# Substitutions in a nanobody designed against a cysteine peptidase inhibitor

The target was the inhibitor of cysteine peptidase from *Hazenella coriacea*.

Target sequence: MEEPNEEKIFKLSNKLSPITKVDFTMLILNQTDHGKTIQLKLQDRIQLKLTENPSTGYTWLEEITPRIDIVKLEHEEIVPNHSTSGGQSTHQWIFQAVKPGRKMLRFVYQRPWVKSVTGQENVFEISIVITNR

Starting nanobody, numbered sequentially: QVQLVESGGGSVQAGGSLRLSCAASGVTGRLIMMGWFRQAPGKQREFVAAIKVSVGYPYYADSVKGRFTITRDNAKNTMYLQMDSLKPEDTAVYYCNALVFDPNYQREDYWGQGTQVTVSS

Modelled complex:
Amino acid sequence: MEEPNEEKIFKLSNKLSPITKVDFTMLILNQTDHGKTIQLKLQDRIQLKLTENPSTGYTWLEEITPRIDIVKLEHEEIVPNHSTSGGQSTHQWIFQAVKPGRKMLRFVYQRPWVKSVTGQENVFEISIVITNR
Amino acid sequence: QVQLVESGGGSVQAGGSLRLSCAASGVTGRLIMMGWFRQAPGKQREFVAAIKVSVGYPYYADSVKGRFTITRDNAKNTMYLQMDSLKPEDTAVYYCNALVFDPNYQREDYWGQGTQVTVSS
Repeated sequence: MEEPNEEKIFKLSNKLSPITKVDFTMLILNQTDHGKTIQLKLQDRIQLKLTENPSTGYTWLEEITPRIDIVKLEHEEIVPNHSTSGGQSTHQWIFQAVKPGRKMLRFVYQRPWVKSVTGQENVFEISIVITNR
Repeated sequence: QVQLVESGGGSVQAGGSLRLSCAASGVTGRLIMMGWFRQAPGKQREFVAAIKVSVGYPYYADSVKGRFTITRDNAKNTMYLQMDSLKPEDTAVYYCNALVFDPNYQREDYWGQGTQVTVSS
């Protein structure tokens, strides 16, 4: 079983202080984390980074489950990768754990205006499990 | 039901400008993309420009890059296409499109009725 890369963890901490200090974690994920189950505590964050080439019209589209929203999308951005001249970009999201539960996050890489019946080879998904602190 | 209403079409001479608008109403799911397509007589409908709503990121067909600018007013669910340096080849019916993700995990395309753009030499 593959374990998360420890370097992907970035902690968001309150001020160092008395016994009420709370450390929040930001876990950095990319395409190699496909299929993993991610354990979070309330208020922890994930930063998901997926590579795309938007000049082709392809982009990562999130599939949104309608019921209980245990994560909150805080930020979304597409950033050009200047180390490549091929038009590659990094599509990134920051999600915050806001409610205990389990949810699958699923993204499909496609041109949004073209119906696709075979987008499964261009799928990214993770299971998020959120517990109380 | 999602309804899209285009406006702003018309006739101009080459080198002129037009601004198209598309107002969306009745959106009950999550609006993912809004965009513009066009169809000239005897040709297939082709992509022109789109914007990913959650991030505001624009996408353009190569034939319009640098001449067309897509923007969106989030408060009104209204999208705009500023068309500058128009060419006769831009003559077409322009259609607004919205990609919506409904609560039943269905992605649905909705289309407007189209607005005519005519560019004369």

All structures and outcomes described here were predicted computationally, not measured.

## 1. R30K/Y59V/Y105L

Introducing R30K/Y59V/Y105L into the binder lowered its predicted affinity. Originally, R30 (CDR1) and Y105 (CDR3) lay against target I64, while Y59 (CDR2) contacted target P54 and hydrogen-bonded to target T59. Valine's side chain cannot make that bond, but the variant had no reliable binding pose to reveal a cause.

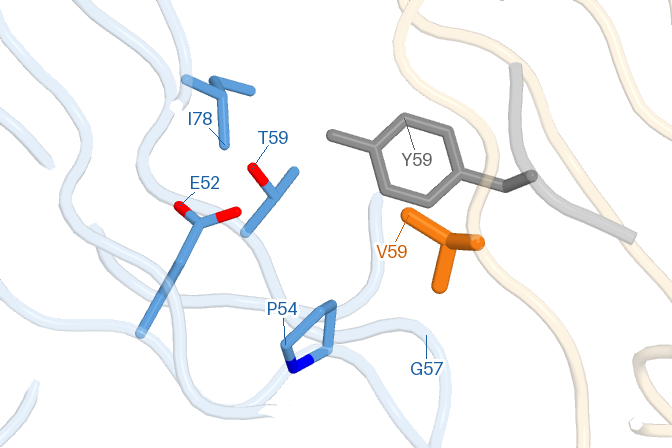
Y59V, with the old side chain gray, the new one orange, and target residues including P54 and T59 blue. Dashes in these pictures mark polar contacts in a single prediction; the discussion ignores those that don't recur across predictions.

## 2. Y57R/Y59A

If Y57R/Y59A was made, binding was expected to be far poorer. Both CDR2 tyrosines had rested on target P54, with Y57 also reaching target I78. The variant could not be placed confidently, plausibly because charged arginine and small alanine covered this nonpolar patch poorly.

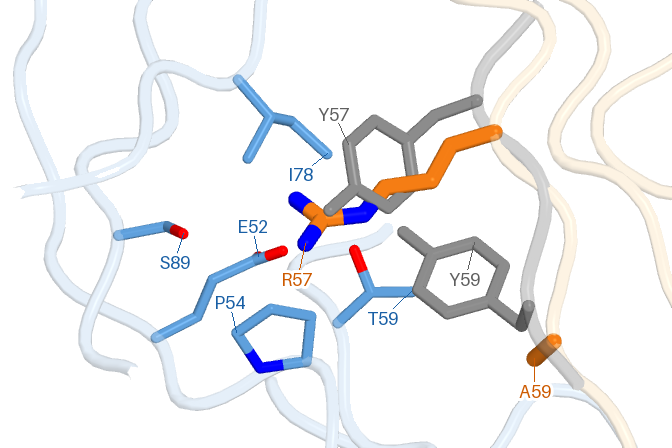
Y57R/Y59A beside target P54, T59 and I78.

## 3. Y57P/P103R/D109K

With Y57P/P103R/D109K in place, predicted binding was far weaker than for the parent sequence. Proline replaced the ring lying on target P54 and I78. In CDR3, P103 had lacked a consistent partner and D109 had grazed target P112 and K115. Backbone strain or repulsion from target K115 may have contributed, but the pose was uncertain.

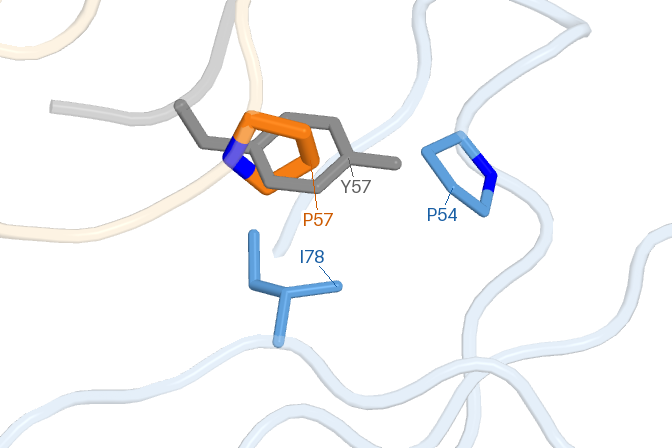
Y57P, superimposed on the parent's pose, beside target P54 and I78.

## 4. K52R/L99F/D109N

Introducing K52R/L99F/D109N raised predicted affinity, and this design became the parent sequence. In CDR2, K52 had formed salt bridges with target E62 and E76. R52 kept the latter, hydrogen-bonded to target T59 and the W60 backbone, and reached target I78, consistent with arginine's broader array of donors.

In CDR3, the larger F99 added target L61 to leucine's contact with target P112. Unlike the loosely engaged aspartate, N109 hydrogen-bonded to the target P112 backbone and lay against target W113. Binder F47 also gained contact with target G57, and binder Y57 a hydrogen bond to target S89. No substitution could be credited individually.

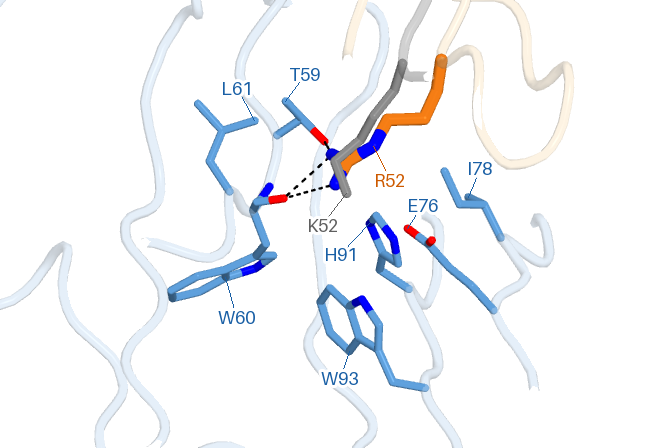
K52R among target T59, W60, E76, I78 and H91.

## 5. S54G/F101P/P103L

If S54G/F101P/P103L was made, binding was predicted to be poorer. Glycine removed the hydrogen bond from S54 (CDR2) to target E76, P101 lost a marginal contact with target E62, and position 103 remained unengaged. The contacts just gained by binder F47 and Y57 also disappeared, suggesting a wider shift.

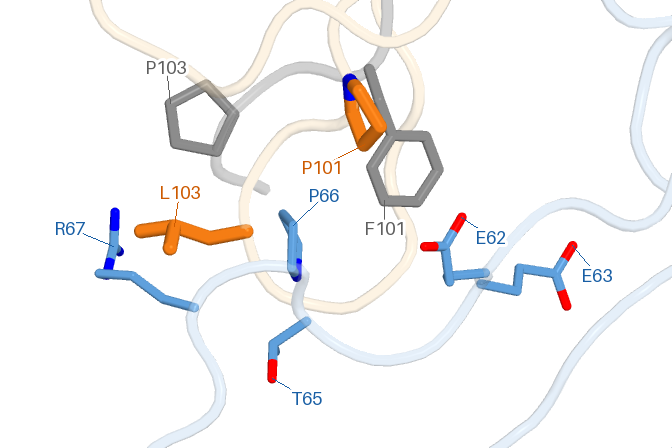
F101P/P103L near target E62, E63, T65 and P66.

## 6. Y57F

With Y57F in place, modelled binding was stronger than for the parent sequence, and the substitution was carried forward. The ring stayed against target P54, I78 and P80 but lost its hydrogen bond to target S89, while binder F47 gained target T56. This largely nonpolar site apparently suited a ring with no hydroxyl to desolvate.

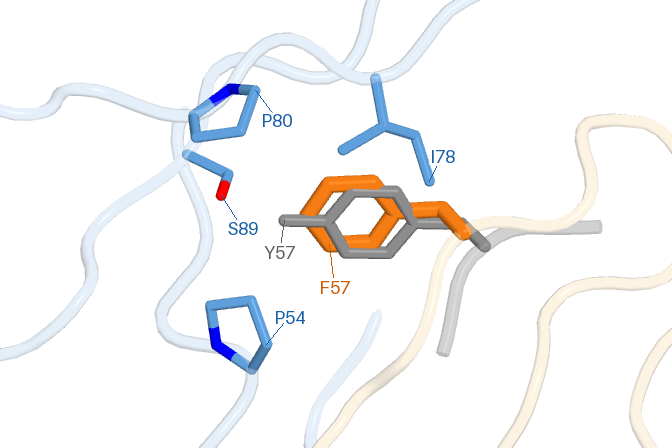
Y57F beside target P54, I78, P80 and S89.

## 7. I32E/R52K

Introducing I32E/R52K sharply lowered predicted affinity. K52 retained only its contact with target H91, losing arginine's bonds to target T59, W60 and E76. In CDR1, E32 lost isoleucine's slight contact with target L61. Loss of the arginine network was a plausible cause, although acid added near target E62 may also have mattered.

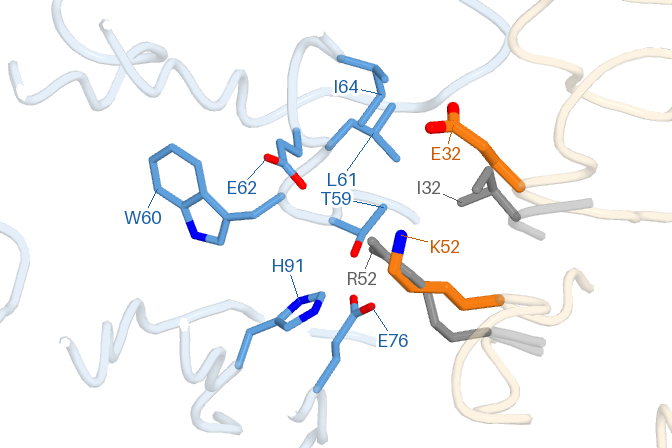
I32E/R52K near target T59, W60, L61, E62 and E76.

## 8. R30T/F101Q

If R30T/F101Q was made, binding was expected to be better, so this design became the parent sequence. Position 30 had no persistent contact before or after, and position 101 went from grazing target E62 to grazing target I64.

Elsewhere, binder V55 gained target E77 and binder R107 bonded to the target E62 backbone, while binder R52, Y59 and Y105 lost packing against target H91, E52 and P66, respectively. These mixed changes did not clearly explain the improvement.

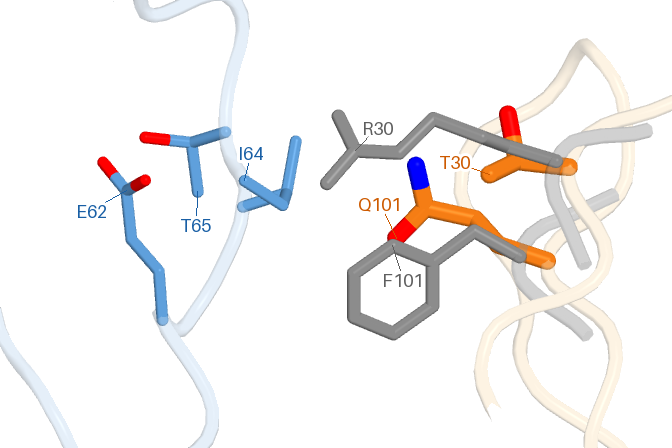
R30T/F101Q near target E62, I64 and T65.

## 9. I32Q/F57E/Y59G

With I32Q/F57E/Y59G in place, computed binding was much weaker than for the parent sequence. Binder I32 had been marginal, but F57 and Y59 had covered target P54 and I78, with Y59 hydrogen-bonding to target E52 and T59. No dependable pose emerged, probably reflecting the loss of both rings, as in design 2.

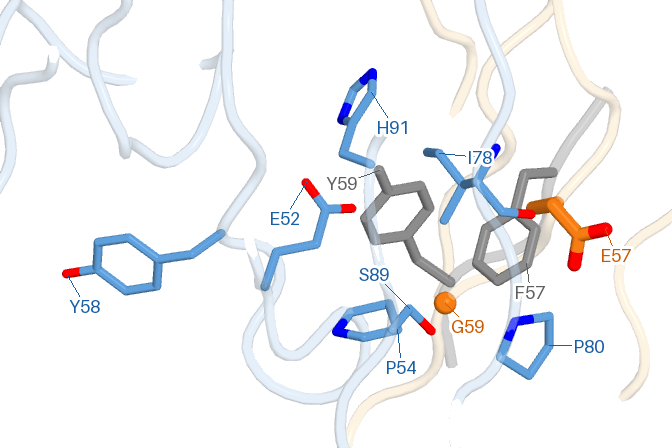
F57E/Y59G beside target E52, P54, I78 and P80.

## 10. V55K/R107H

Introducing V55K/R107H greatly reduced predicted affinity. V55 (CDR2) had lain along target E76, E77 and I78, whereas lysine only skimmed E76 despite its complementary charge. H107 lost arginine's bond to the target E62 backbone and merely brushed target Q110. Binder S54 also lost its hydrogen bond, suggesting that compact valine had helped seat CDR2.

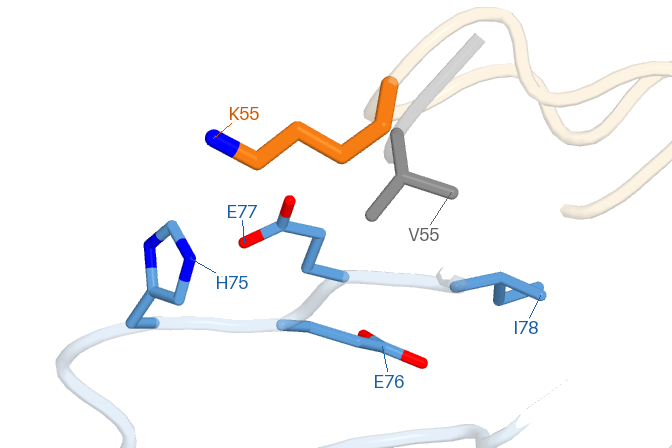
V55K beside target H75, E76, E77 and I78.

## 11. P103S

If P103S was made, binding was expected to be comparable, and the parent sequence was retained. Neither residue engaged the target consistently, which probably explained the tolerance. Binder Y105 regained target P66 without evident benefit.

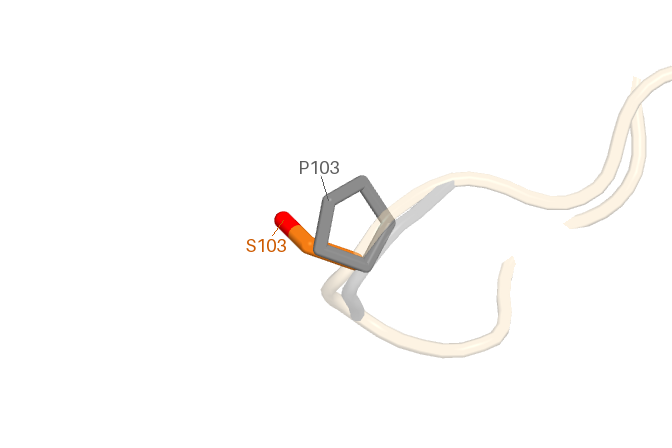
P103S, with no target residue close enough to show.

## 12. V100T

With V100T in place, predicted binding was about the same as for the parent sequence, which was kept. Neither side chain at this CDR3 position made lasting contact with the target, so the added hydroxyl apparently mattered little.

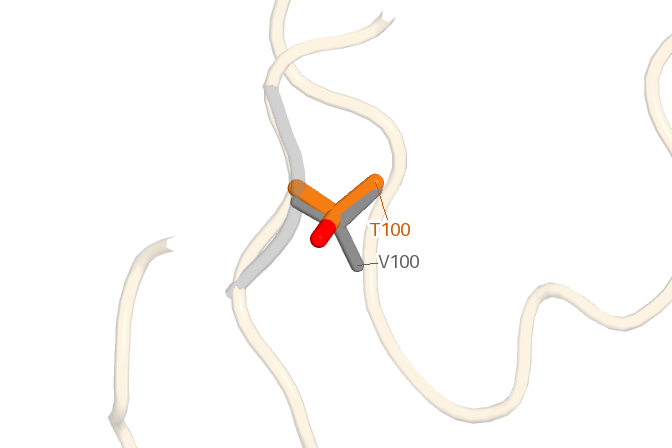
V100T, with no target residue within drawing range.

## 13. L31I/P103S

Introducing L31I/P103S left predicted affinity essentially unchanged, and neither substitution was adopted. Positions 31 (CDR1) and 103 lacked stable target contacts both before and after.

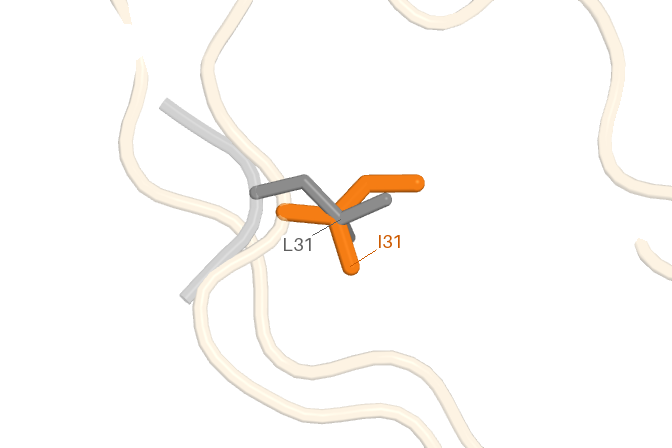
L31I, with no target residue near enough to appear.

## 14. S54G/Y105L/N109W

If S54G/Y105L/N109W was made, binding was predicted to be much poorer. G54 again lacked the bond to target E76, and position 105 moved from target I64 to P66. W109 preserved asparagine's contacts and added packing against target P112. However, binder R52 and V55 both lost target I78, and V55 also lost target E77, so a loosened CDR2 may have outweighed that addition.

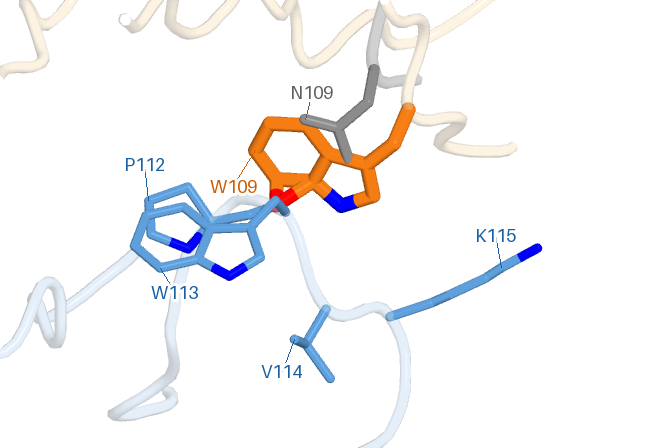
N109W beside target P112, W113, V114 and K115.

## 15. F57T/N97M

With F57T/N97M in place, modelled binding was far weaker than for the parent sequence. F57 had spanned target P54, I78, P80 and S89, of which threonine reached only I78. Position 97 (CDR3) stayed in marginal contact with target W113. The missing ring was the likelier cause, and a new hydrogen bond from framework D62 to target S55 did not compensate.

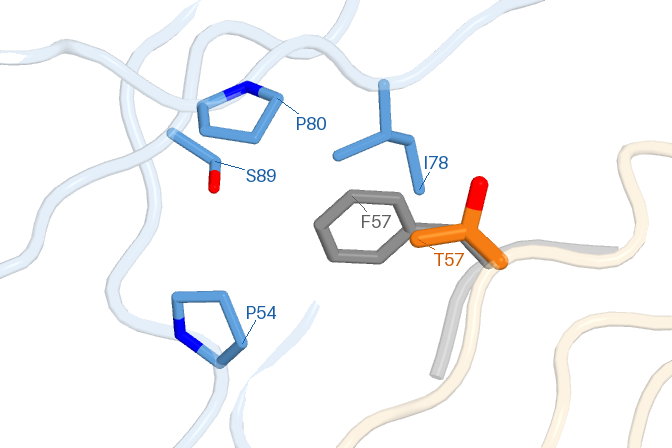
F57T beside target P54, I78, P80 and S89.

## 16. F57L/F99M

Introducing F57L/F99M markedly lowered predicted affinity. Like threonine, L57 reached only target I78, whereas M99 preserved contact with target L61 and P112. Binder F47 lost target T56, binder R52 lost target I78, and binder Y59 lost its bond to target E52. Hydrophobicity alone seemed insufficient at position 57, although F99M may have contributed.

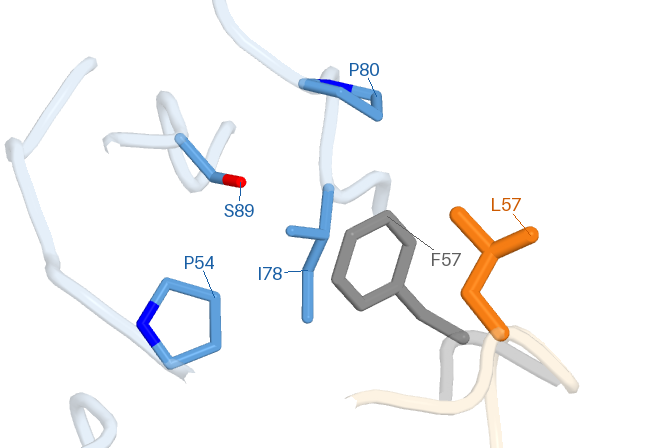
F57L beside target P54, I78, P80 and S89.

## What the predictions favored

Design 8 was the best overall, with far stronger predicted binding than the starting nanobody and a confidently modelled interface. It carried R30T/K52R/Y57F/L99F/F101Q/D109N.

Final sequence: QVQLVESGGGSVQAGGSLRLSCAASGVTGTLIMMGWFRQAPGKQREFVAAIRVSVGFPYYADSVKGRFTITRDNAKNTMYLQMDSLKPEDTAVYYCNAFVQDPNYQRENYWGQGTQVTVSS

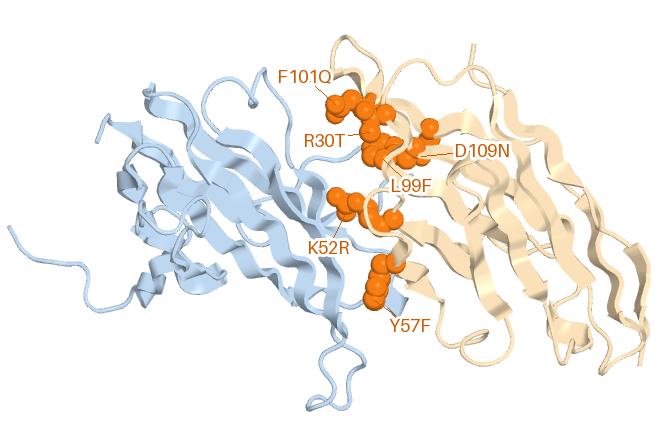
The final complex, with the target pale blue, the binder pale orange and the substituted side chains as orange spheres.

CDR2 carried much of the interface. The predictions favored aromatic rings over target P54 and I78: phenylalanine at binder position 57, the only improvement isolated by a single substitution, and tyrosine at 59, which also bonded to target E52 and T59. Around target E76, they favored hydrogen-bond donors at binder R52 and S54 and a compact nonpolar V55, although these preferences were inferred from combined substitutions.

At target P112 and W113, the favored binder offered hydrophobic F99, hydrogen-bonding N109, and the unaltered M33, F37, F47 and W111. Binder Y105 and R107 extended the interface to target I64 and the E62 backbone, while binder positions 31, 100 and 103 tolerated modest changes without gain. The predictions disfavored designs that removed the ring at binder position 57 or 59, returned R52 to lysine, reduced S54 to glycine, or combined a long, charged side chain at 55 with the loss of R107.